The target is UPF0235 protein EYQ54_06265, from a Myxococcales bacterium.

Target sequence: MADFPIPKSSPPEPPSASALHVESGPDWVGFWIHVTPRARQERIRGCHGDALRVAVKEPPVGGKANRACQALLAQALGVPRAAIDLDPAARGRRKRVRAHGDPEQLRIRLGALAARARLG

Starting nanobody, numbered sequentially along the chain: QVQLQESGGGLVQPGGSLRLSCAASGRISSNALVSWFRQAPGKEREFVAVAALSSPRAFYADSVQGRFTVSRDDAKNTVYLQMNSLKPEDTAVYYCAIINITSGGQFYFYWGQGTQVTVSS

This is the structural model for those sequences.
């Protein structure tokens, strides 16, 4: 074997003990996001504490960042944009989201989005 | 406590196939998710596939859709990633992850150590 294998691993890396918390209803899930406006690339980057990290290019004015978050989350969760509700009155970067659809599908997709370990 | 061990990586020519295994020790809850990720040198870890253990439903990254398939053998407590039509761009360390969901709705993650896949002529 030419490659020396991956360094001896430390114990499993729990991100934080309060990694994404998902509230479930009969046809929806609820969770927190942490929004980074004016980003160079739009993407969902795992977790910031108990919130899913969401980066959007739009500035945080006129509802633009919120609409961009809505679109990005809908695509990532496999639901229509109309199924994503963000609290429009929320100020700052932490926002409550309710995504409507099949809760099992939504939890599966959220799980994968949240599982990415942060790497430099 | 869950420990994961990936295997099945190696060197393969473009167009070839490999099957990765992720053997789990310890109890895995019936509501857990299994996911595969990969990381190429100098790049961020990227999503490959996710599946629920309790359901045949699986979702794949666009770059692997139609070429990769997740399966499982519950008797062996093992999950598989079948990789067909491999391309040089698939070269990476592949990781499996178990995602446990508590009754309160929190996600906890367990990662394997990774297995190297190299696709080169």
């Amino acid at each position: 074997m030419a490659d020396f294998p991956i360094p001896k691993s430390s114990p499993p890396e729990p991100p934080s003990a309060s990694a994404l918390h998902v509230e479930s209803g009969p046809d929806w899930v609820g969770f927190w996001i942490h929004v980074t406006p004016r980003a160079r690339q739009e993407r969902i980057r795992g977790c910031h504490g108990d919130a899913l990290r969401v980066a959007v290019k739009e500035p945080p004015v006129g509802g633009k960042a919120n609409r961009a978050c809505q679109a990005l989350l809908a695509q990532a969760l496999g639901v229509p944009r109309a199924a994503i509700d963000l609290d429009p009155a929320a100020r700052g970067r932490r926002k409550r989201v309710r995504a409507h659809g099949d809760p099992e599908q939504l939890r599966i997709r959220l799980g994968a989005l949240a599982a990415r370990a942060r790497l430099g | 406590q869950v420990q994961l061990q990936e295997s099945g990586g190696g060197l393969v020519q473009p167009g070839g196939s490999l099957r990765l295994s992720c053997a789990a020790s310890g109890r895995i809850s019936s509501n857990a998710l299994v996911s595969w990720f990969r990381q190429a040198p100098g790049k961020e870890r990227e999503f490959v596939a996710v599946a629920a253990l309790s359901s045949p439903r699986a979702f794949y990254a666009d770059s692997v859709q139609g070429r990769f398939t997740v399966s499982r053998d519950d008797a062996k407590n093992t999950v598989y990633l079948q990789m067909n039509s491999l391309k040089p761009e698939d070269t990476a360390v592949y990781y499996c992850a178990i995602i446990n969901i508590t009754s309160g709705g929190q996600f906890y993650f367990y990662w394997g150590q990774g297995t190297q896949v190299t696709v080169s002529s």

Every structure and verdict here comes from computed predictions of the interface, not from measurement.

## Step 1

In the nanobody, Phe59→Leu + Gly105→Lys + Phe107→Leu is expected to reduce affinity sharply. Originally, Phe59 in CDR2 lies against the target's helical Gln105, Ile108 and Arg109. In CDR3, Gly105 makes a backbone hydrogen bond with target Val22, while Phe107 covers target Leu20, Val22, Leu110 and Gly111. The variant has no reliable placement, so we cannot assign blame.

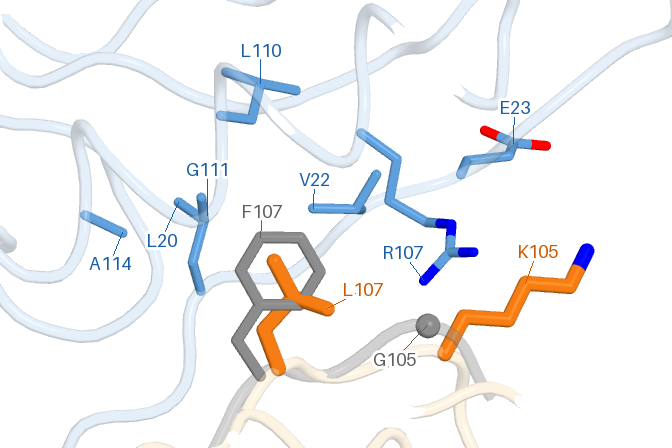
Phe107→Leu and Gly105→Lys near target Leu20, Val22 and Leu110, with old side chains gray, new ones orange and target residues blue. Dashes in these pictures mark polar contacts in a single prediction; some don't hold up in repeat predictions, and the text doesn't count them.

## Step 2

Phe59→Met + Gly105→Tyr comes out far behind the starting design in the prediction. Again, no dependable binding mode emerges. Methionine gives up a flat ring against the helix, and tyrosine adds bulk where the two backbones meet. Either could matter.

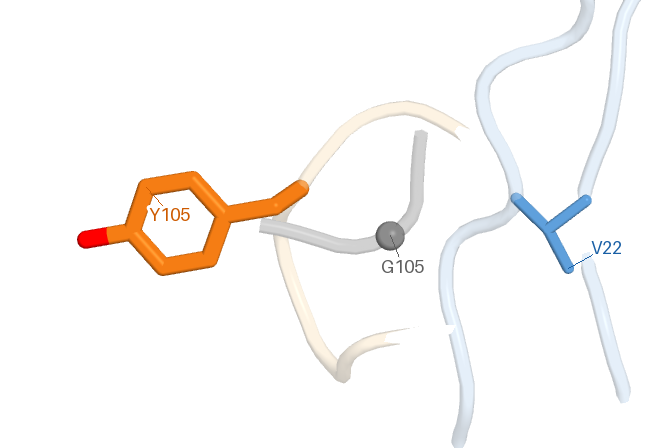
Gly105→Tyr beside target Val22, overlaid on the earlier pose.

## Step 3

Leu33→Pro + Val50→Tyr + Gly105→Leu is strongly disfavored by the calculation. Leu33 in CDR1 and Val50 in CDR2 both touch target Ile108, and Val50 also meets Ala112. Proline could distort the backbone and either larger residue could crowd the interface, but the variant's position is too uncertain to tell.

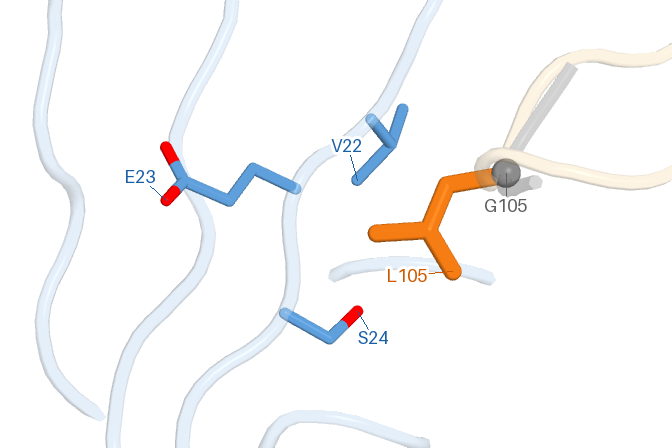
Gly105→Leu near target Val22, Glu23 and Ser24, overlaid on the earlier pose.

## Step 4

For Val50→Glu + Phe107→Lys, the predicted effect is strongly negative, with no trustworthy pose. Both replacements put a charge where a nonpolar side chain met nonpolar target surface. Burying unpaired charges is costly, which plausibly explains the result.

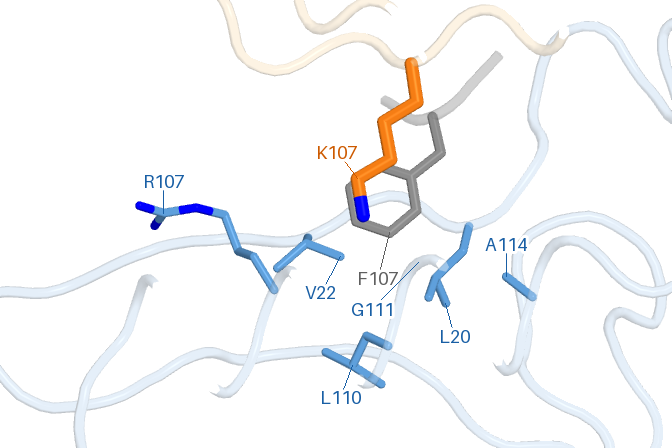
Phe107→Lys near target Leu20, Val22 and Leu110, overlaid on the earlier pose.

## Step 5

Asn100→Gln + Gly104→Leu, both in CDR3, comes out ahead in the prediction and becomes the current lead. Position 100 has no lasting target contact before or after. Gly104 had a backbone hydrogen bond to target His21, whereas leucine only grazes His21 and Val22. These contacts do not explain the gain.

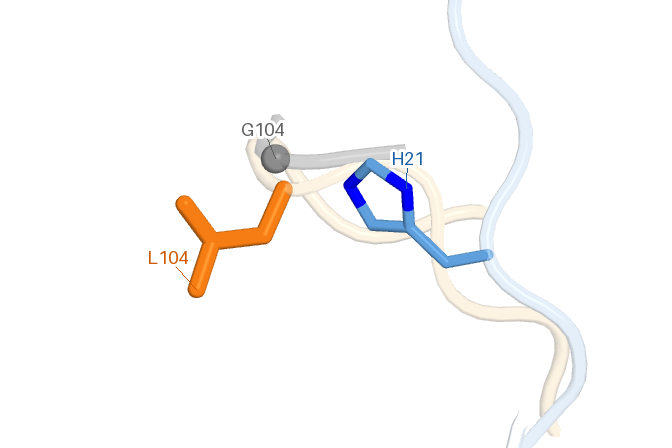
Gly104→Leu beside target His21.

## Step 6

Ser55→Lys + Arg57→Lys in CDR2 is inferior by the score to the current lead. Ser55 hydrogen-bonds to target Glu104, which Lys55 scarcely reaches. Arg57 forms salt bridges with target Asp102 and Glu104 and leans on Ile108, while Lys57 holds none of these. Positive charge alone seems insufficient: arginine's reach and broad, forked tip may be what suits this acidic patch.

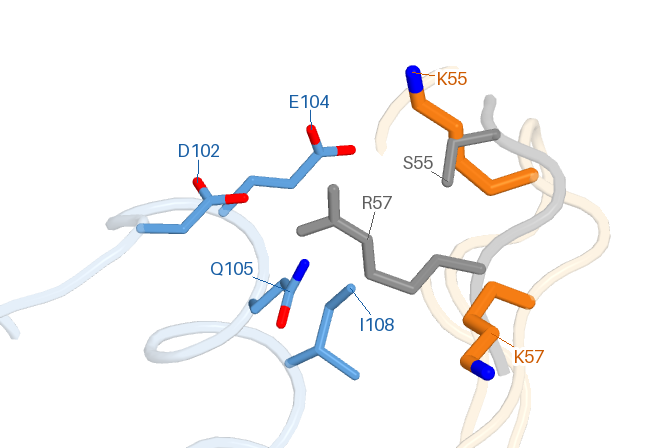
Arg57→Lys and Ser55→Lys near target Asp102, Glu104 and Ile108.

## Step 7

Ser54→Tyr + Phe59→Asp is expected to reduce affinity greatly. Position 54 loses only a glancing contact with target Glu104. Asp59 gains a salt bridge to target Arg109 but gives up the ring's contacts with Gln105 and Ile108. An exposed ion pair is probably poor compensation for that packing, though Tyr54 may contribute to the loss.

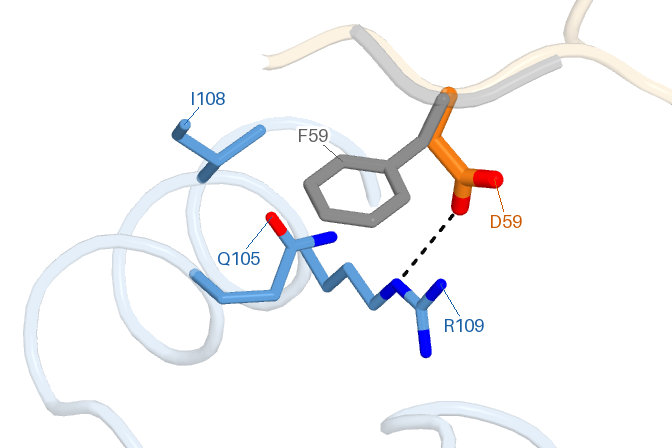
Phe59→Asp beside target Gln105, Ile108 and Arg109.

## Step 8

Ser54→Ala + Gln106→Arg + Phe107→Trp leaves the prediction about level, and the current lead stays. Position 54 lets go of target Glu104, and position 106 moves from target His21 to Ala19. Trp107 keeps the phenylalanine's packing partners, adding target Arg107 and a backbone hydrogen bond with Leu20. The pose shifts, apparently accommodating the larger ring without net benefit.

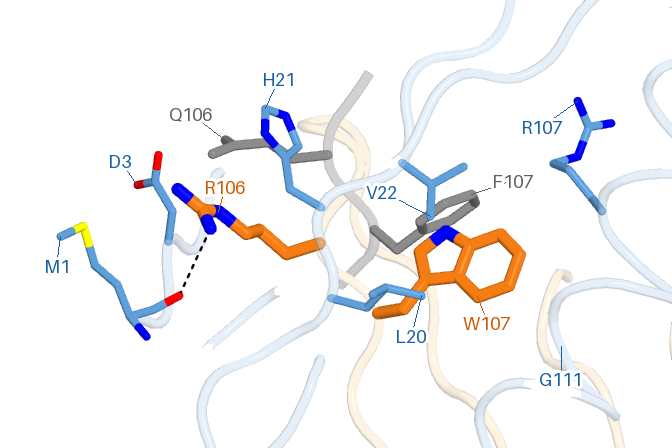
Phe107→Trp and Gln106→Arg near target Leu20, His21, Val22 and Arg107.

## Step 9

With Ala32→Ser + Gln106→Leu, predicted affinity is essentially unchanged, and neither replacement is kept. Position 32 in CDR1 stays out of steady contact, and Leu106 rests against target His21 as glutamine did. Together with the previous step, this suggests that position 106 tolerates varied chemistry.

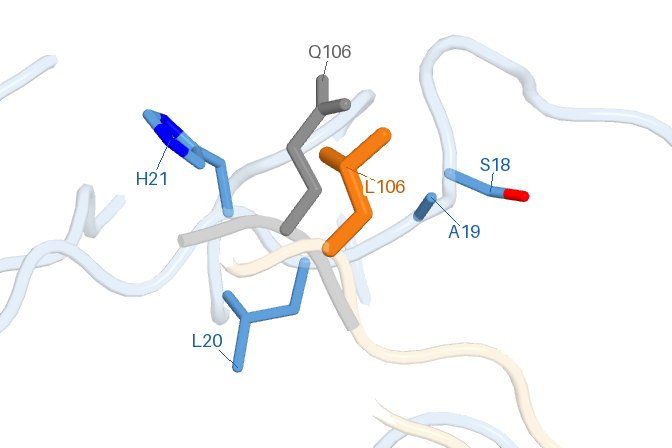
Gln106→Leu near target Ala19, Leu20 and His21.

## Step 10

Phe107→Trp + Tyr108→Glu falls far behind the current lead in the prediction. Trp107 makes the same contacts as in step 8. Glu108 touches target Ala17, where tyrosine had no steady partner, and the nanobody's Arg57 trades packing against target Ile108 for a hydrogen bond to Gln105. Since tryptophan appeared tolerable earlier, suspicion falls on the glutamate, perhaps because the aromatic ring supports CDR3's shape.

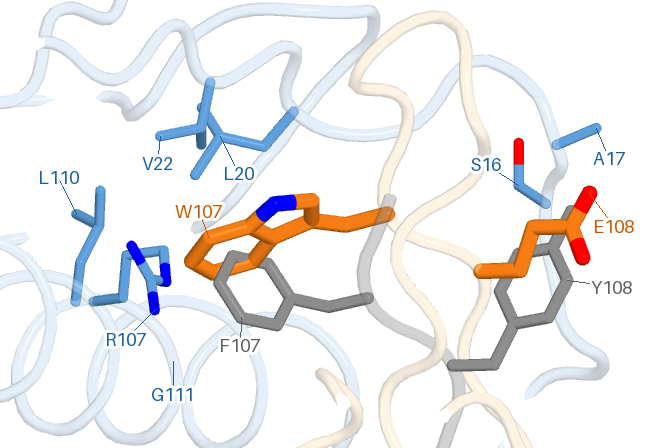
Phe107→Trp and Tyr108→Glu near target Ala17, Leu20 and Val22.

## Step 11

The calculation heavily disfavors Ala52→Ile + Gly105→Ile, and finds no convincing pose. Ala52 in CDR2 sits against target Ile108, where a branched side chain may not fit. Every bulky residue at nanobody position 105 has now accompanied a lost pose. That suggests little room beside target Val22, although other replacements were always present.

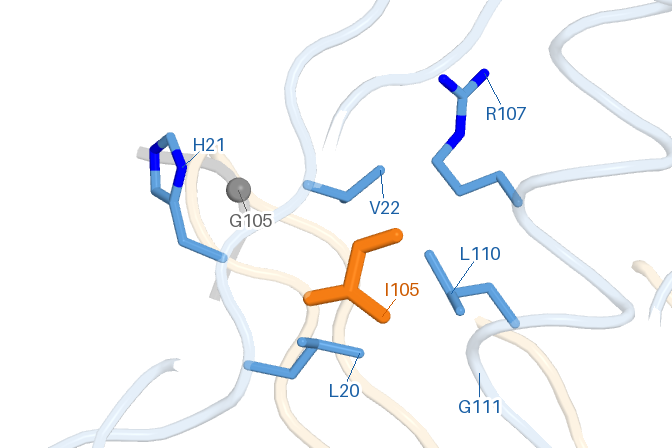
Gly105→Ile near target Leu20, His21 and Val22, overlaid on the earlier pose.

## Step 12

Asn31→Ser + Ala32→Ser + Leu104→Ser is expected to enhance affinity, and all three enter the current lead. Neither CDR1 position has a steady target contact before or after. Ser104 restores the backbone hydrogen bond to target His21 that leucine lacked. This may help, but glycine made that bond too, and the CDR1 serines could act indirectly.

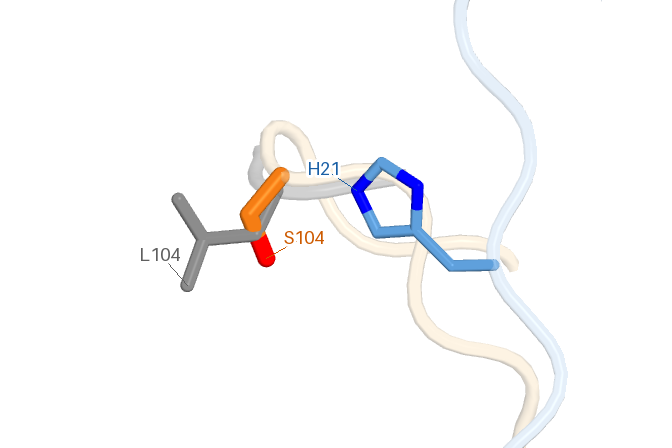
Leu104→Ser beside target His21.

## Step 13

Phe107→Met + Tyr108→Phe is superior by the score and becomes the current lead. Met107 keeps the ring's contacts with target Leu20, Val22, Leu110 and Ala114, drops His21, and moves its backbone hydrogen bond from Ser18 to Leu20. Position 108 releases target Ala17 but stays aromatic, while the nanobody's Phe109 shifts from target Ser18 to Leu20. Flexible methionine may settle better into this hydrophobic patch, though the two replacements' effects cannot be separated.

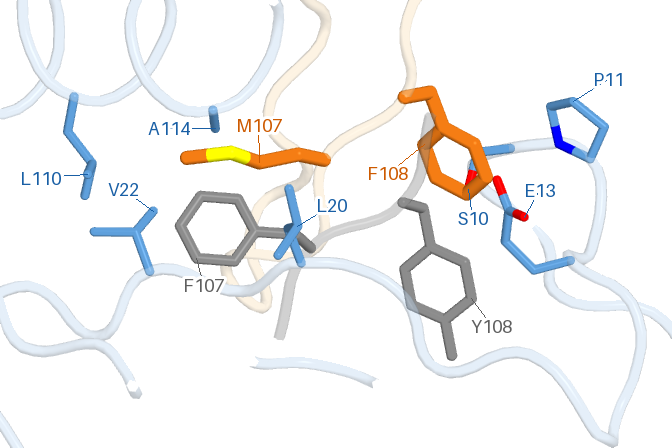
Phe107→Met and Tyr108→Phe near target Leu20, Val22, Leu110 and Ala114.

## Step 14

The predicted effect of Gly105→Ser + Phe109→Asn is negative and large. Ser105 preserves the backbone bond with target Val22. Phe109 spans target Leu20, Ala114, Ala115 and Arg118, whereas the small, polar asparagine retains only Ala115. Framework residues Glu44 and Arg45 also lose their bonds to target Arg116. Removing the ring looks like the main cost.

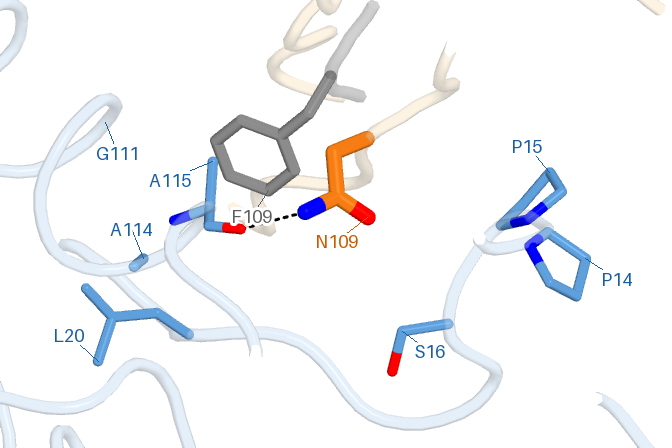
Phe109→Asn near target Leu20, Ala114 and Ala115.

## Step 15

Phe59→Tyr + Ser104→Thr comes out behind in the prediction. Tyr59 still meets target Gln105, Ile108 and Arg109, and Thr104 keeps the backbone bond to target His21. The nanobody's Phe109 slips from target Leu20 back to Ser18, but the contacts offer no clear explanation.

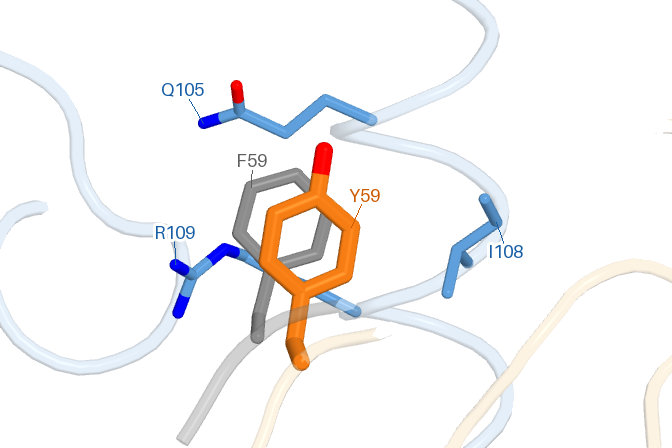
Phe59→Tyr beside target Gln105, Ile108 and Arg109.

## What the target wants

The best design is the one from step 13, carrying Asn31→Ser + Ala32→Ser + Asn100→Gln + Gly104→Ser + Phe107→Met + Tyr108→Phe. It is far ahead of the start in the prediction, with a confidently modelled interface.

Final sequence: QVQLQESGGGLVQPGGSLRLSCAASGRISSSSLVSWFRQAPGKEREFVAVAALSSPRAFYADSVQGRFTVSRDDAKNTVYLQMNSLKPEDTAVYYCAIIQITSSGQMFFYWGQGTQVTVSS

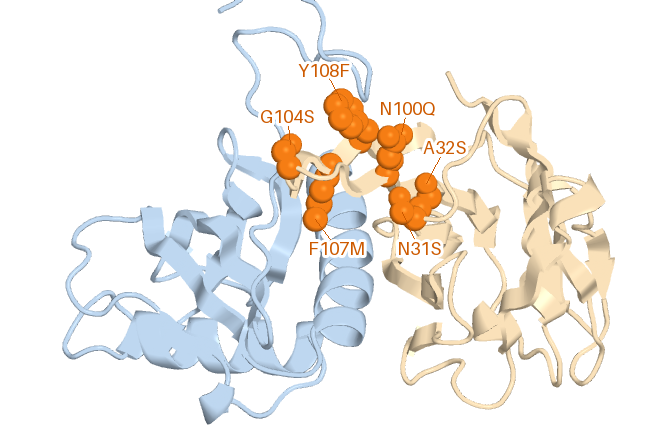
The final complex, with the target pale blue, the nanobody pale orange and side chains that differ from the start as orange spheres.

The predictions favor nonpolar cover along the target's helix. The nanobody's Leu33, Val50, Ala52 and Phe59 surround target Ile108, while framework Phe37, Phe47 and Trp111, never varied here, cover the stretch from Ala112 to Leu119. At the edges, the nanobody's Ser55 and Arg57 engage the acidic patch of target Asp102 and Glu104, and its Glu44 pairs with target Arg45 and Arg116.

In CDR3, the calculations favor small residues, Ser104 and Gly105, that hydrogen-bond through the backbone to target His21 and Val22. They also favor hydrophobic Met107 and Phe109 between target Leu20 and the helix, with an aromatic residue at 108.

With the caution that every replacement came in combination, the predictions argue against bulk at nanobody position 105, charge at 50, 59, 107 or 108, lysine in place of Arg57, and a small polar residue in place of Phe109.